# Designing a minibinder against an archaeal HxlR-type protein

The target was an HxlR-type helix-turn-helix domain protein from a Candidatus Bathyarchaeota archaeon. The binding site combined its N-terminal segment with a largely hydrophobic face of its C-terminal helix.

Target sequence: MRMDAIFDISNIKILLYLLEKERARYSELLKYVVPVRSTLSLALRELKEDKMIKRMIEDVTPVKTWYSLTDLGRETAEHLQALKDLIRRE

Starting binder, 89 residues: NKKKKKKAKKLFKKIIKELSKLVKLLAKKFLKSGGVSKKDLKKFFKNANKFGEDLLNEVASRGGVKPDSKDFKALTKAFAKVYKELKNQ

Computed backbone of the complex, before any changes:
Amino acid sequence: MRMDAIFDISNIKILLYLLEKERARYSELLKYVVPVRSTLSLALRELKEDKMIKRMIEDVTPVKTWYSLTDLGRETAEHLQALKDLIRRE
Amino acid sequence: NKKKKKKAKKLFKKIIKELSKLVKLLAKKFLKSGGVSKKDLKKFFKNANKFGEDLLNEVASRGGVKPDSKDFKALTKAFAKVYKELKNQ
């Protein structure tokens, strides 16, 4: 556990996106949030290690993988959103 | 101008307060999860403080009112208070 995943801008962007959209595919995150595969993959690993996100597997063919917030991730994202709102007023 | 400076200082305080809530939440959850050493917790607060400093500087670059040493000390003091509260429980 690194405890510092949320202090990275890419990781913050993912948390805020998932707060708004509730869940997302890897390809969706790559297209709209973090458009560099190596950066996105590292971010997802760090956020999962810090228990901010969970990976869900839908048992269909082909297999669908989703990312969503944990309870801790949601609470964290809510605080990050509040910070963003304060900053954007200026 | 004096009014612009007052608004900026108020904003810095609000940012520090909100960030302190987030830092407290995370530190409590990480401590409860286990496997977190005293060294790990100190590193977390160091990284949180750096993040907060960068945030205040970013806001200042857009608003034109730079944080002074008192603003940065207020940030560090707020985090020190959080650390002390967690240590004592």

The binder's first helix lay along the target's C-terminal helix, from Leu72 to Glu90, and reached the N-terminal segment. Its second helix met target Met3, Asp4, Phe7, Ile12 and Ile87. Each design made one substitution in the baseline, meaning the best binder so far. All structures and outcomes here were predicted by a model, and none was measured experimentally.

## Leucine 26 to phenylalanine

Leucine 26 to phenylalanine versus the baseline: predicted binding favored the baseline by a wide margin. In the first helix, binder Leu26 had rested against target Ile6. The ring kept that contact and also reached target Met3 and Met52, but its bulk probably fitted the space poorly. Touching more residues need not mean fitting better.

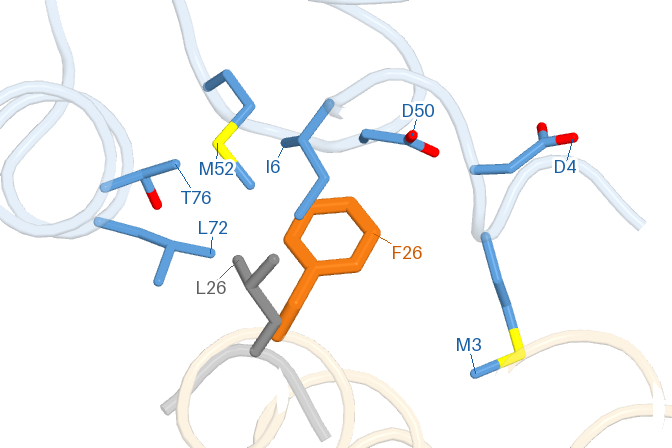
Leucine 26 to phenylalanine near target Met3, Ile6 and Met52, with the old side chain gray, the new one orange and target residues blue. Dashes in these pictures mark polar contacts in a single prediction; the text counts only contacts that most of the models share.

## Lysine 14 to glutamine

With lysine 14 changed to glutamine, the predicted grip on the target was about as tight as before. Both side chains lay against target Leu86 from the first helix, suggesting that this contact needed only their carbon stems. Lysine stayed.

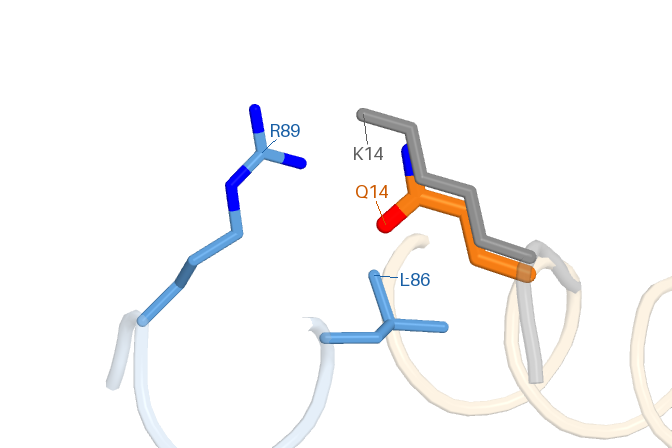
Lysine 14 to glutamine, with target Leu86 and Arg89.

## Serine 37 to threonine

When serine 37 to threonine was introduced, the modelled complex was tighter. Neither residue made steady contact with the target from this loop between the helices. Nearby, binder Leu26, Phe30 and Ser33 gained contacts with target Met3, Arg2 and Met1, respectively, while binder Phe30 left target Asp50 and binder Val36 left target Met3.

Threonine's branched side chain may have adjusted the loop and reseated its neighbors, an indirect effect. This design became the baseline.

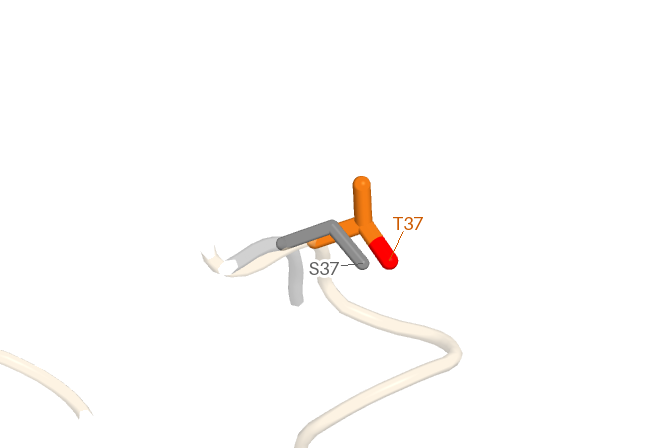
Serine 37 to threonine, with no target residue close enough to be drawn.

## Leucine 22 to glutamate

Leucine 22 to glutamate fell far below the baseline in predicted binding. Binder Leu22, midway along the first helix, had nestled against target Thr76, His79 and Leu80. With glutamate, the model could not place the binder reliably. Burying a charge in this largely nonpolar patch would probably be costly.

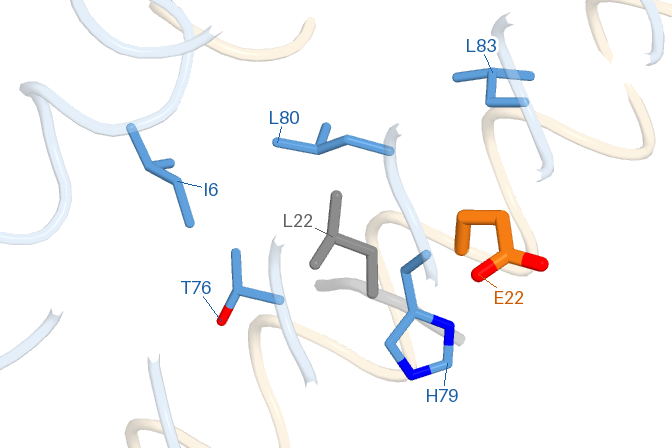
Leucine 22 to glutamate, with target Thr76, His79 and Leu80.

## Serine 33 to asparagine

Consider serine 33 to asparagine, which left predicted binding essentially unchanged. At the end of the first helix, asparagine preserved serine's contact with target Met1 and added a hydrogen bond to target Lys51. Such a peripheral bond may simply replace one to water. Serine was retained.

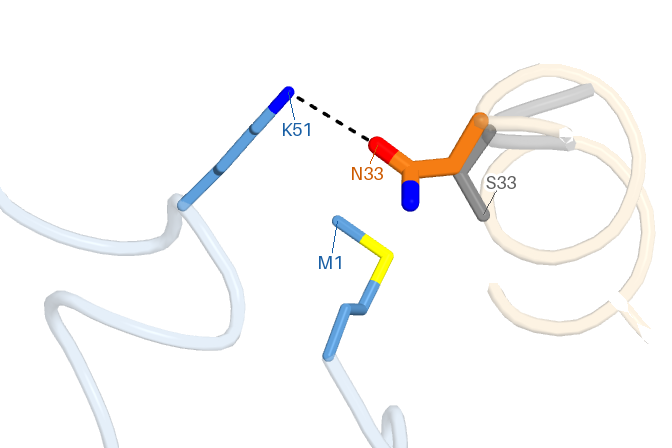
Serine 33 to asparagine, with target Met1 and Lys51.

## Lysine 14 to methionine

Judged against the baseline, lysine 14 to methionine made no appreciable difference to predicted binding. Methionine still touched target Leu86 and removed a positive charge from beside target Arg89. Binder Glu18 also gained a hydrogen bond to target His79 and a contact with Ala82. Any repulsion between the two charges was apparently minor, and lysine stayed.

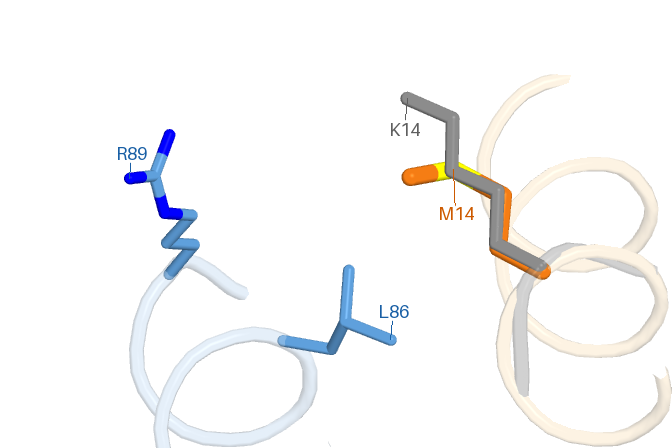
Lysine 14 to methionine, with target Leu86 and Arg89.

## Phenylalanine 51 to glutamine

Between phenylalanine 51 to glutamine and the baseline, the predicted advantage lay heavily with the baseline. From the second helix, binder Phe51 had pressed against target Phe7 and Ile12. The glutamine design had no dependable modelled arrangement, plausibly because a smaller, polar amide could not cover that hydrophobic surface.

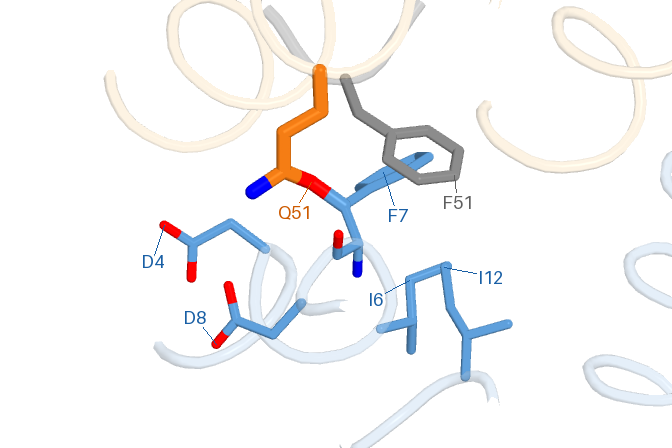
Phenylalanine 51 to glutamine, with target Phe7 and Ile12.

## Lysine 7 to arginine

The lysine 7 to arginine design was predicted to hold the target about as firmly as before. Early in the first helix, binder Lys7 had only grazed target Glu90, and arginine made no lasting contact. Exchanging positive residues at this fringe seemed to matter little, so the baseline stood.

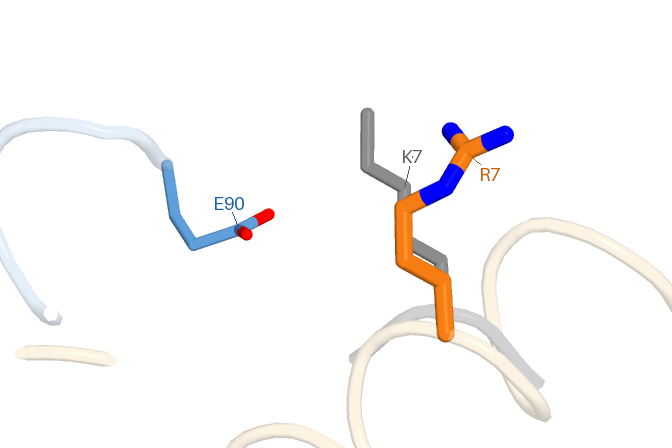
Lysine 7 to arginine, with target Glu90.

## Leucine 19 to methionine

With leucine 19 to methionine in place, the complex was predicted to be about equally stable. Both hydrophobic side chains met target Leu83 from the first helix. Binder Glu18 and Lys21 gained interactions with target His79, while binder Asn47 lost its hydrogen bond to target Asp4. Methionine appeared to be an adequate stand-in, but was not adopted.

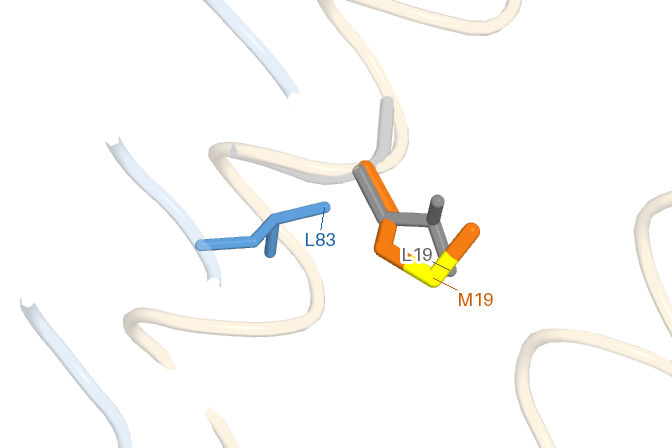
Leucine 19 to methionine, with target Leu83.

## Leucine 26 to isoleucine

Leucine 26 to isoleucine underperformed the baseline in predicted binding. Binder Leu26 now lay against target Met3, Ile6 and Phe7. Isoleucine kept Ile6 but traded the others for Met52 and Thr76, and binder Phe30 and Ser33 lost contacts with target Arg2 and Met1. Since the two isomers branch at different carbons, the result suggested that shape mattered here.

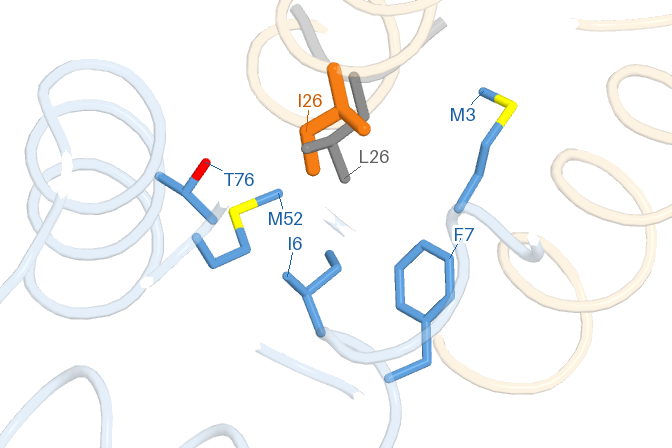
Leucine 26 to isoleucine, with target Met3, Ile6, Phe7, Met52 and Thr76.

## Leucine 26 to aspartate

Next came leucine 26 to aspartate, which severely hurt predicted binding. Of leucine's target partners, only Ile6 remained, and binder Phe30 and Ser33 both lost target Met1. A short, charged side chain was probably ill suited to these hydrophobic surroundings. Together with phenylalanine and isoleucine, it pointed to a need for both nonpolar character and a close fit.

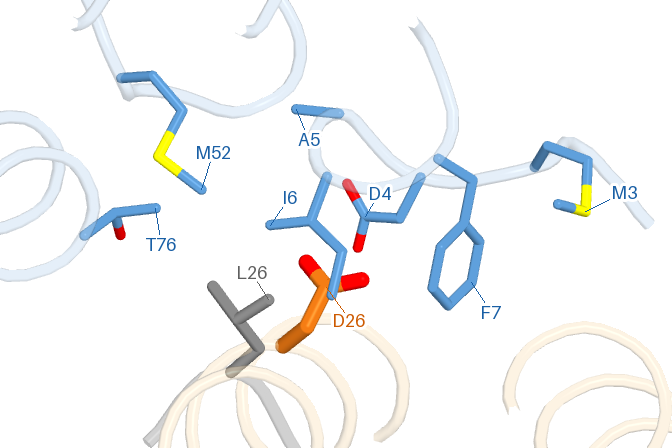
Leucine 26 to aspartate, with target Met3, Ile6 and Phe7.

## Leucine 22 to glutamine

Relative to the baseline, leucine 22 to glutamine greatly diminished predicted binding. Glutamine touched target His79 and hydrogen-bonded to it, but gave up Thr76 and Leu80. Binder Leu25 and Leu26 also lost target Leu72 and Met3, respectively. Because glutamine is neutral, charge alone seemed unlikely to explain the glutamate result; lost hydrophobic packing could account for both.

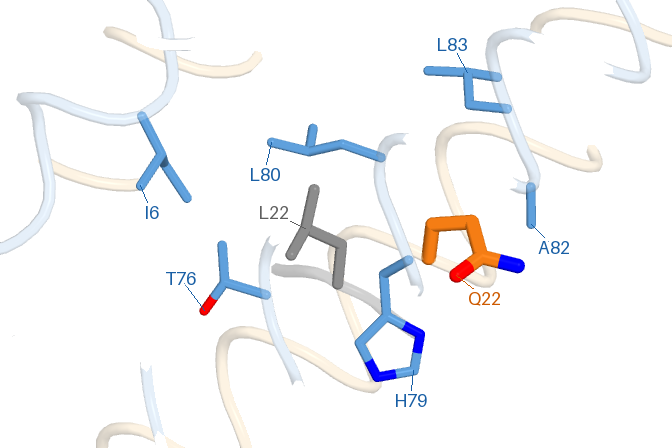
Leucine 22 to glutamine, with target Thr76, His79 and Leu80.

## Leucine 25 to alanine

Leucine 25 to alanine versus the baseline: the predicted advantage went to the baseline. In the first helix, binder Leu25 had covered target Leu72 and Glu75, whereas alanine only brushed Glu75 and His79. A methyl group was presumably too short to replace that packing, even though binder Leu26 picked up target Thr76.

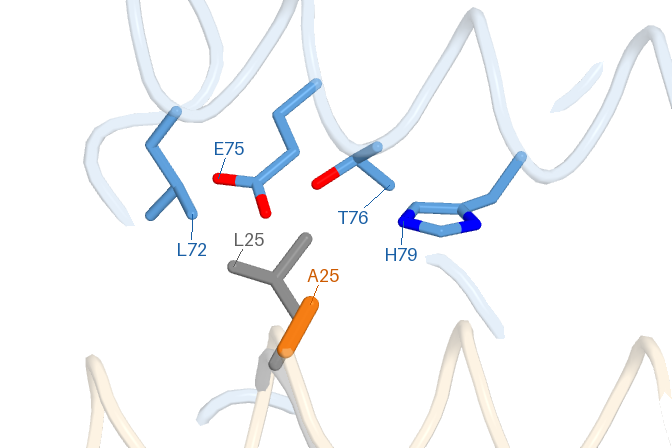
Leucine 25 to alanine, with target Leu72, Glu75 and His79.

## Leucine 22 to phenylalanine

The leucine 22 to phenylalanine design had a far looser predicted grip. The ring kept target Thr76, His79 and Leu80 and added Ile6. Binder Lys14 even gained a salt bridge with target Glu90, although binder Leu25 lost target Leu72. These contacts did not readily explain so large a loss; the ring may have been too bulky to sit comfortably.

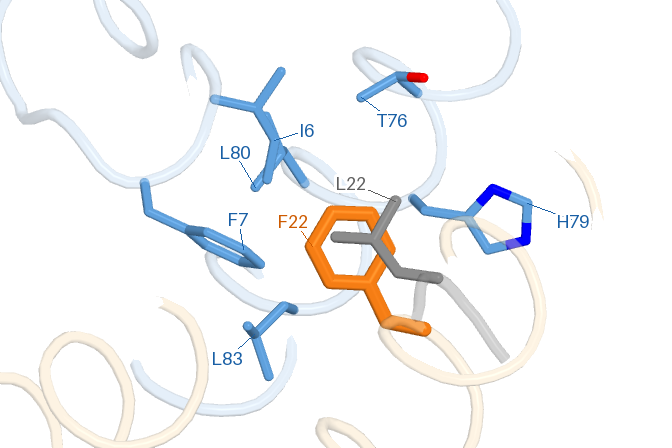
Leucine 22 to phenylalanine, with target Ile6, Thr76, His79 and Leu80.

## Lysine 14 to aspartate

When lysine 14 to aspartate was introduced, the modelled complex was about as tight as before. Aspartate maintained the contact with target Leu86 and reversed the charge near target Arg89, yet formed no salt bridge. Charge appeared to count for little here, and lysine remained.

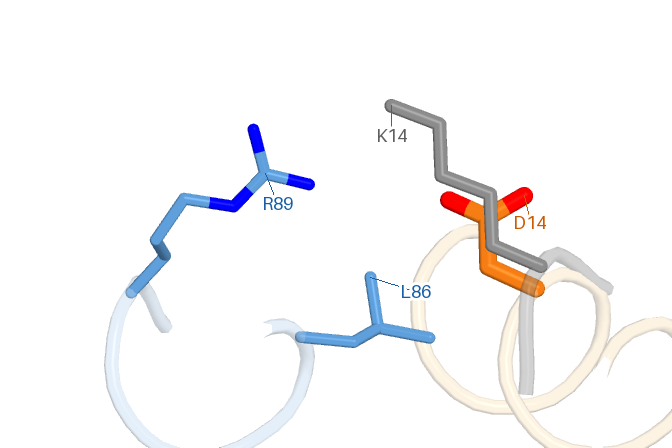
Lysine 14 to aspartate, with target Leu86 and Arg89.

## Lysine 14 to isoleucine

Lysine 14 to isoleucine roughly matched the baseline in predicted binding. Isoleucine also leaned on target Leu86, and it was not carried forward. Positive, negative, neutral polar and hydrophobic residues had now fared alike, as one might expect of a partly exposed position at the interface's edge.

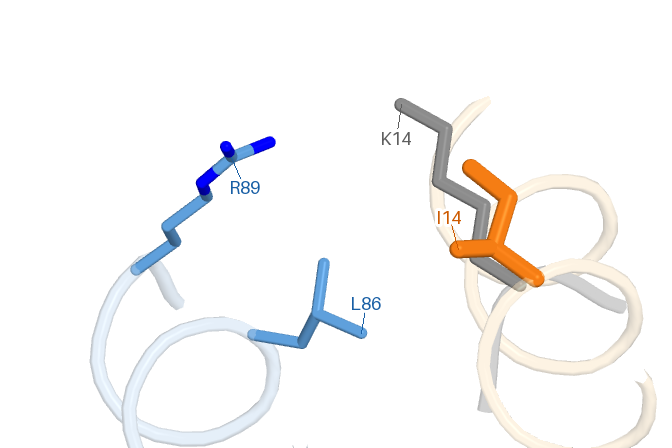
Lysine 14 to isoleucine, with target Leu86 and Arg89.

## Phenylalanine 51 to tryptophan

Now take phenylalanine 51 to tryptophan, which scarcely changed predicted binding. The larger ring system preserved target Phe7 and Ile12 and extended to Ile6 and Leu80. Binder Glu18 gained a hydrogen bond to target His79, while binder Asn47 lost its bond to target Asp4. Set beside glutamine, this suggested a need for a large hydrophobic side chain, with no reward for further bulk. Phenylalanine stayed.

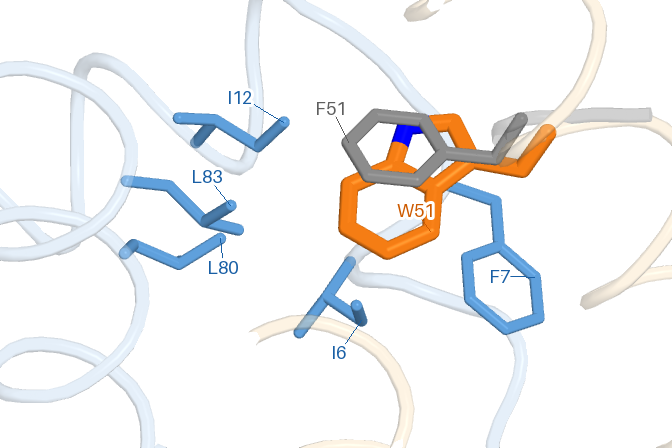
Phenylalanine 51 to tryptophan, with target Ile6, Phe7, Ile12 and Leu80.

## Asparagine 47 to arginine

Judged against the baseline, asparagine 47 to arginine improved predicted binding. In the second helix, binder Asn47 had hydrogen-bonded to target Asp4 and touched Phe7. Arginine lay against both and formed a salt bridge with Asp4. Elsewhere, binder Glu18 and Lys21 gained interactions with target His79, and binder Val59 lost target Ile87.

The His79 interactions had also appeared without benefit in the methionine 19 design, so the likelier explanation was arginine itself, whose long stem and charged tip suited an aromatic ring beside an acid. This design, still carrying Thr37, became the baseline.

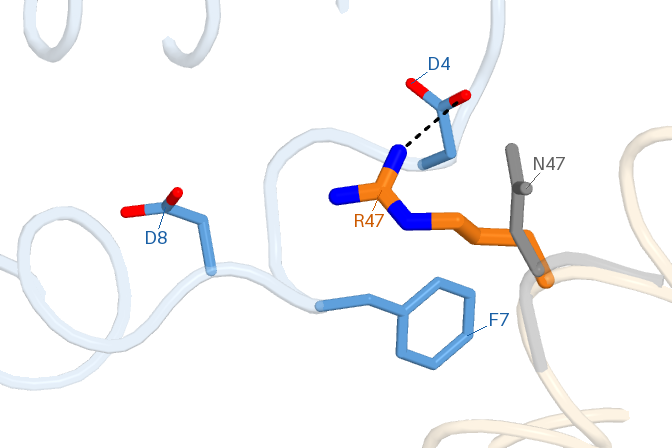
Asparagine 47 to arginine, with target Asp4 and Phe7.

## Leucine 22 to histidine

Leucine 22 to histidine against the baseline: predicted binding strongly favored the baseline. Histidine hydrogen-bonded to target His79 and touched Leu83, but lost Thr76 and Leu80. The binder shifted on the target, with its Leu11 and Ile15 leaving target Leu86 and its Glu18 losing the bond to His79. A polar ring apparently offered neither leucine's shape nor its hydrophobicity.

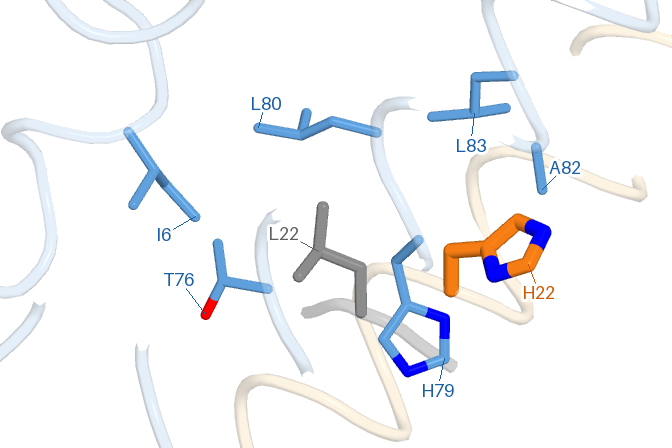
Leucine 22 to histidine, with target Thr76, His79, Leu80 and Leu83.

## The final design

The best design combined serine 37 to threonine with asparagine 47 to arginine. It was predicted to bind far better than the starting binder, and its interface was modelled with confidence.

Final sequence: NKKKKKKAKKLFKKIIKELSKLVKLLAKKFLKSGGVTKKDLKKFFKRANKFGEDLLNEVASRGGVKPDSKDFKALTKAFAKVYKELKNQ

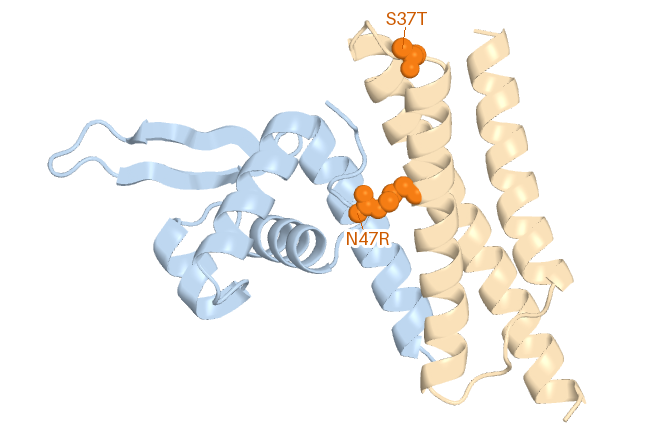
The final complex, with the target pale blue, the binder pale orange and the side chains that differ from the start as orange spheres.

## What this target wants from a binder

The predictions favored a closely fitted hydrophobic core. They preferred leucine at binder position 22, against target Thr76, His79 and Leu80, and at position 26, against target Met3 and Ile6. Position 25 did better with leucine than alanine for covering target Leu72 and Glu75. Position 51 suited a large aromatic, either phenylalanine or tryptophan, against target Phe7 and Ile12.

Around that core, the predictions favored arginine at binder position 47, paired with target Asp4, and threonine in the loop at position 37, probably for an indirect reason. Position 14 accepted varied chemistry, and positions 7, 19 and 33 each tolerated the one conservative substitution tried.

The predictions argued against polar or charged replacements at binder positions 22, 26 and 51, rings at 22 and 26, isoleucine at 26 and truncation at 25. In these models, neither extra contacts nor a new hydrogen bond made up for losing leucine's fit in the core.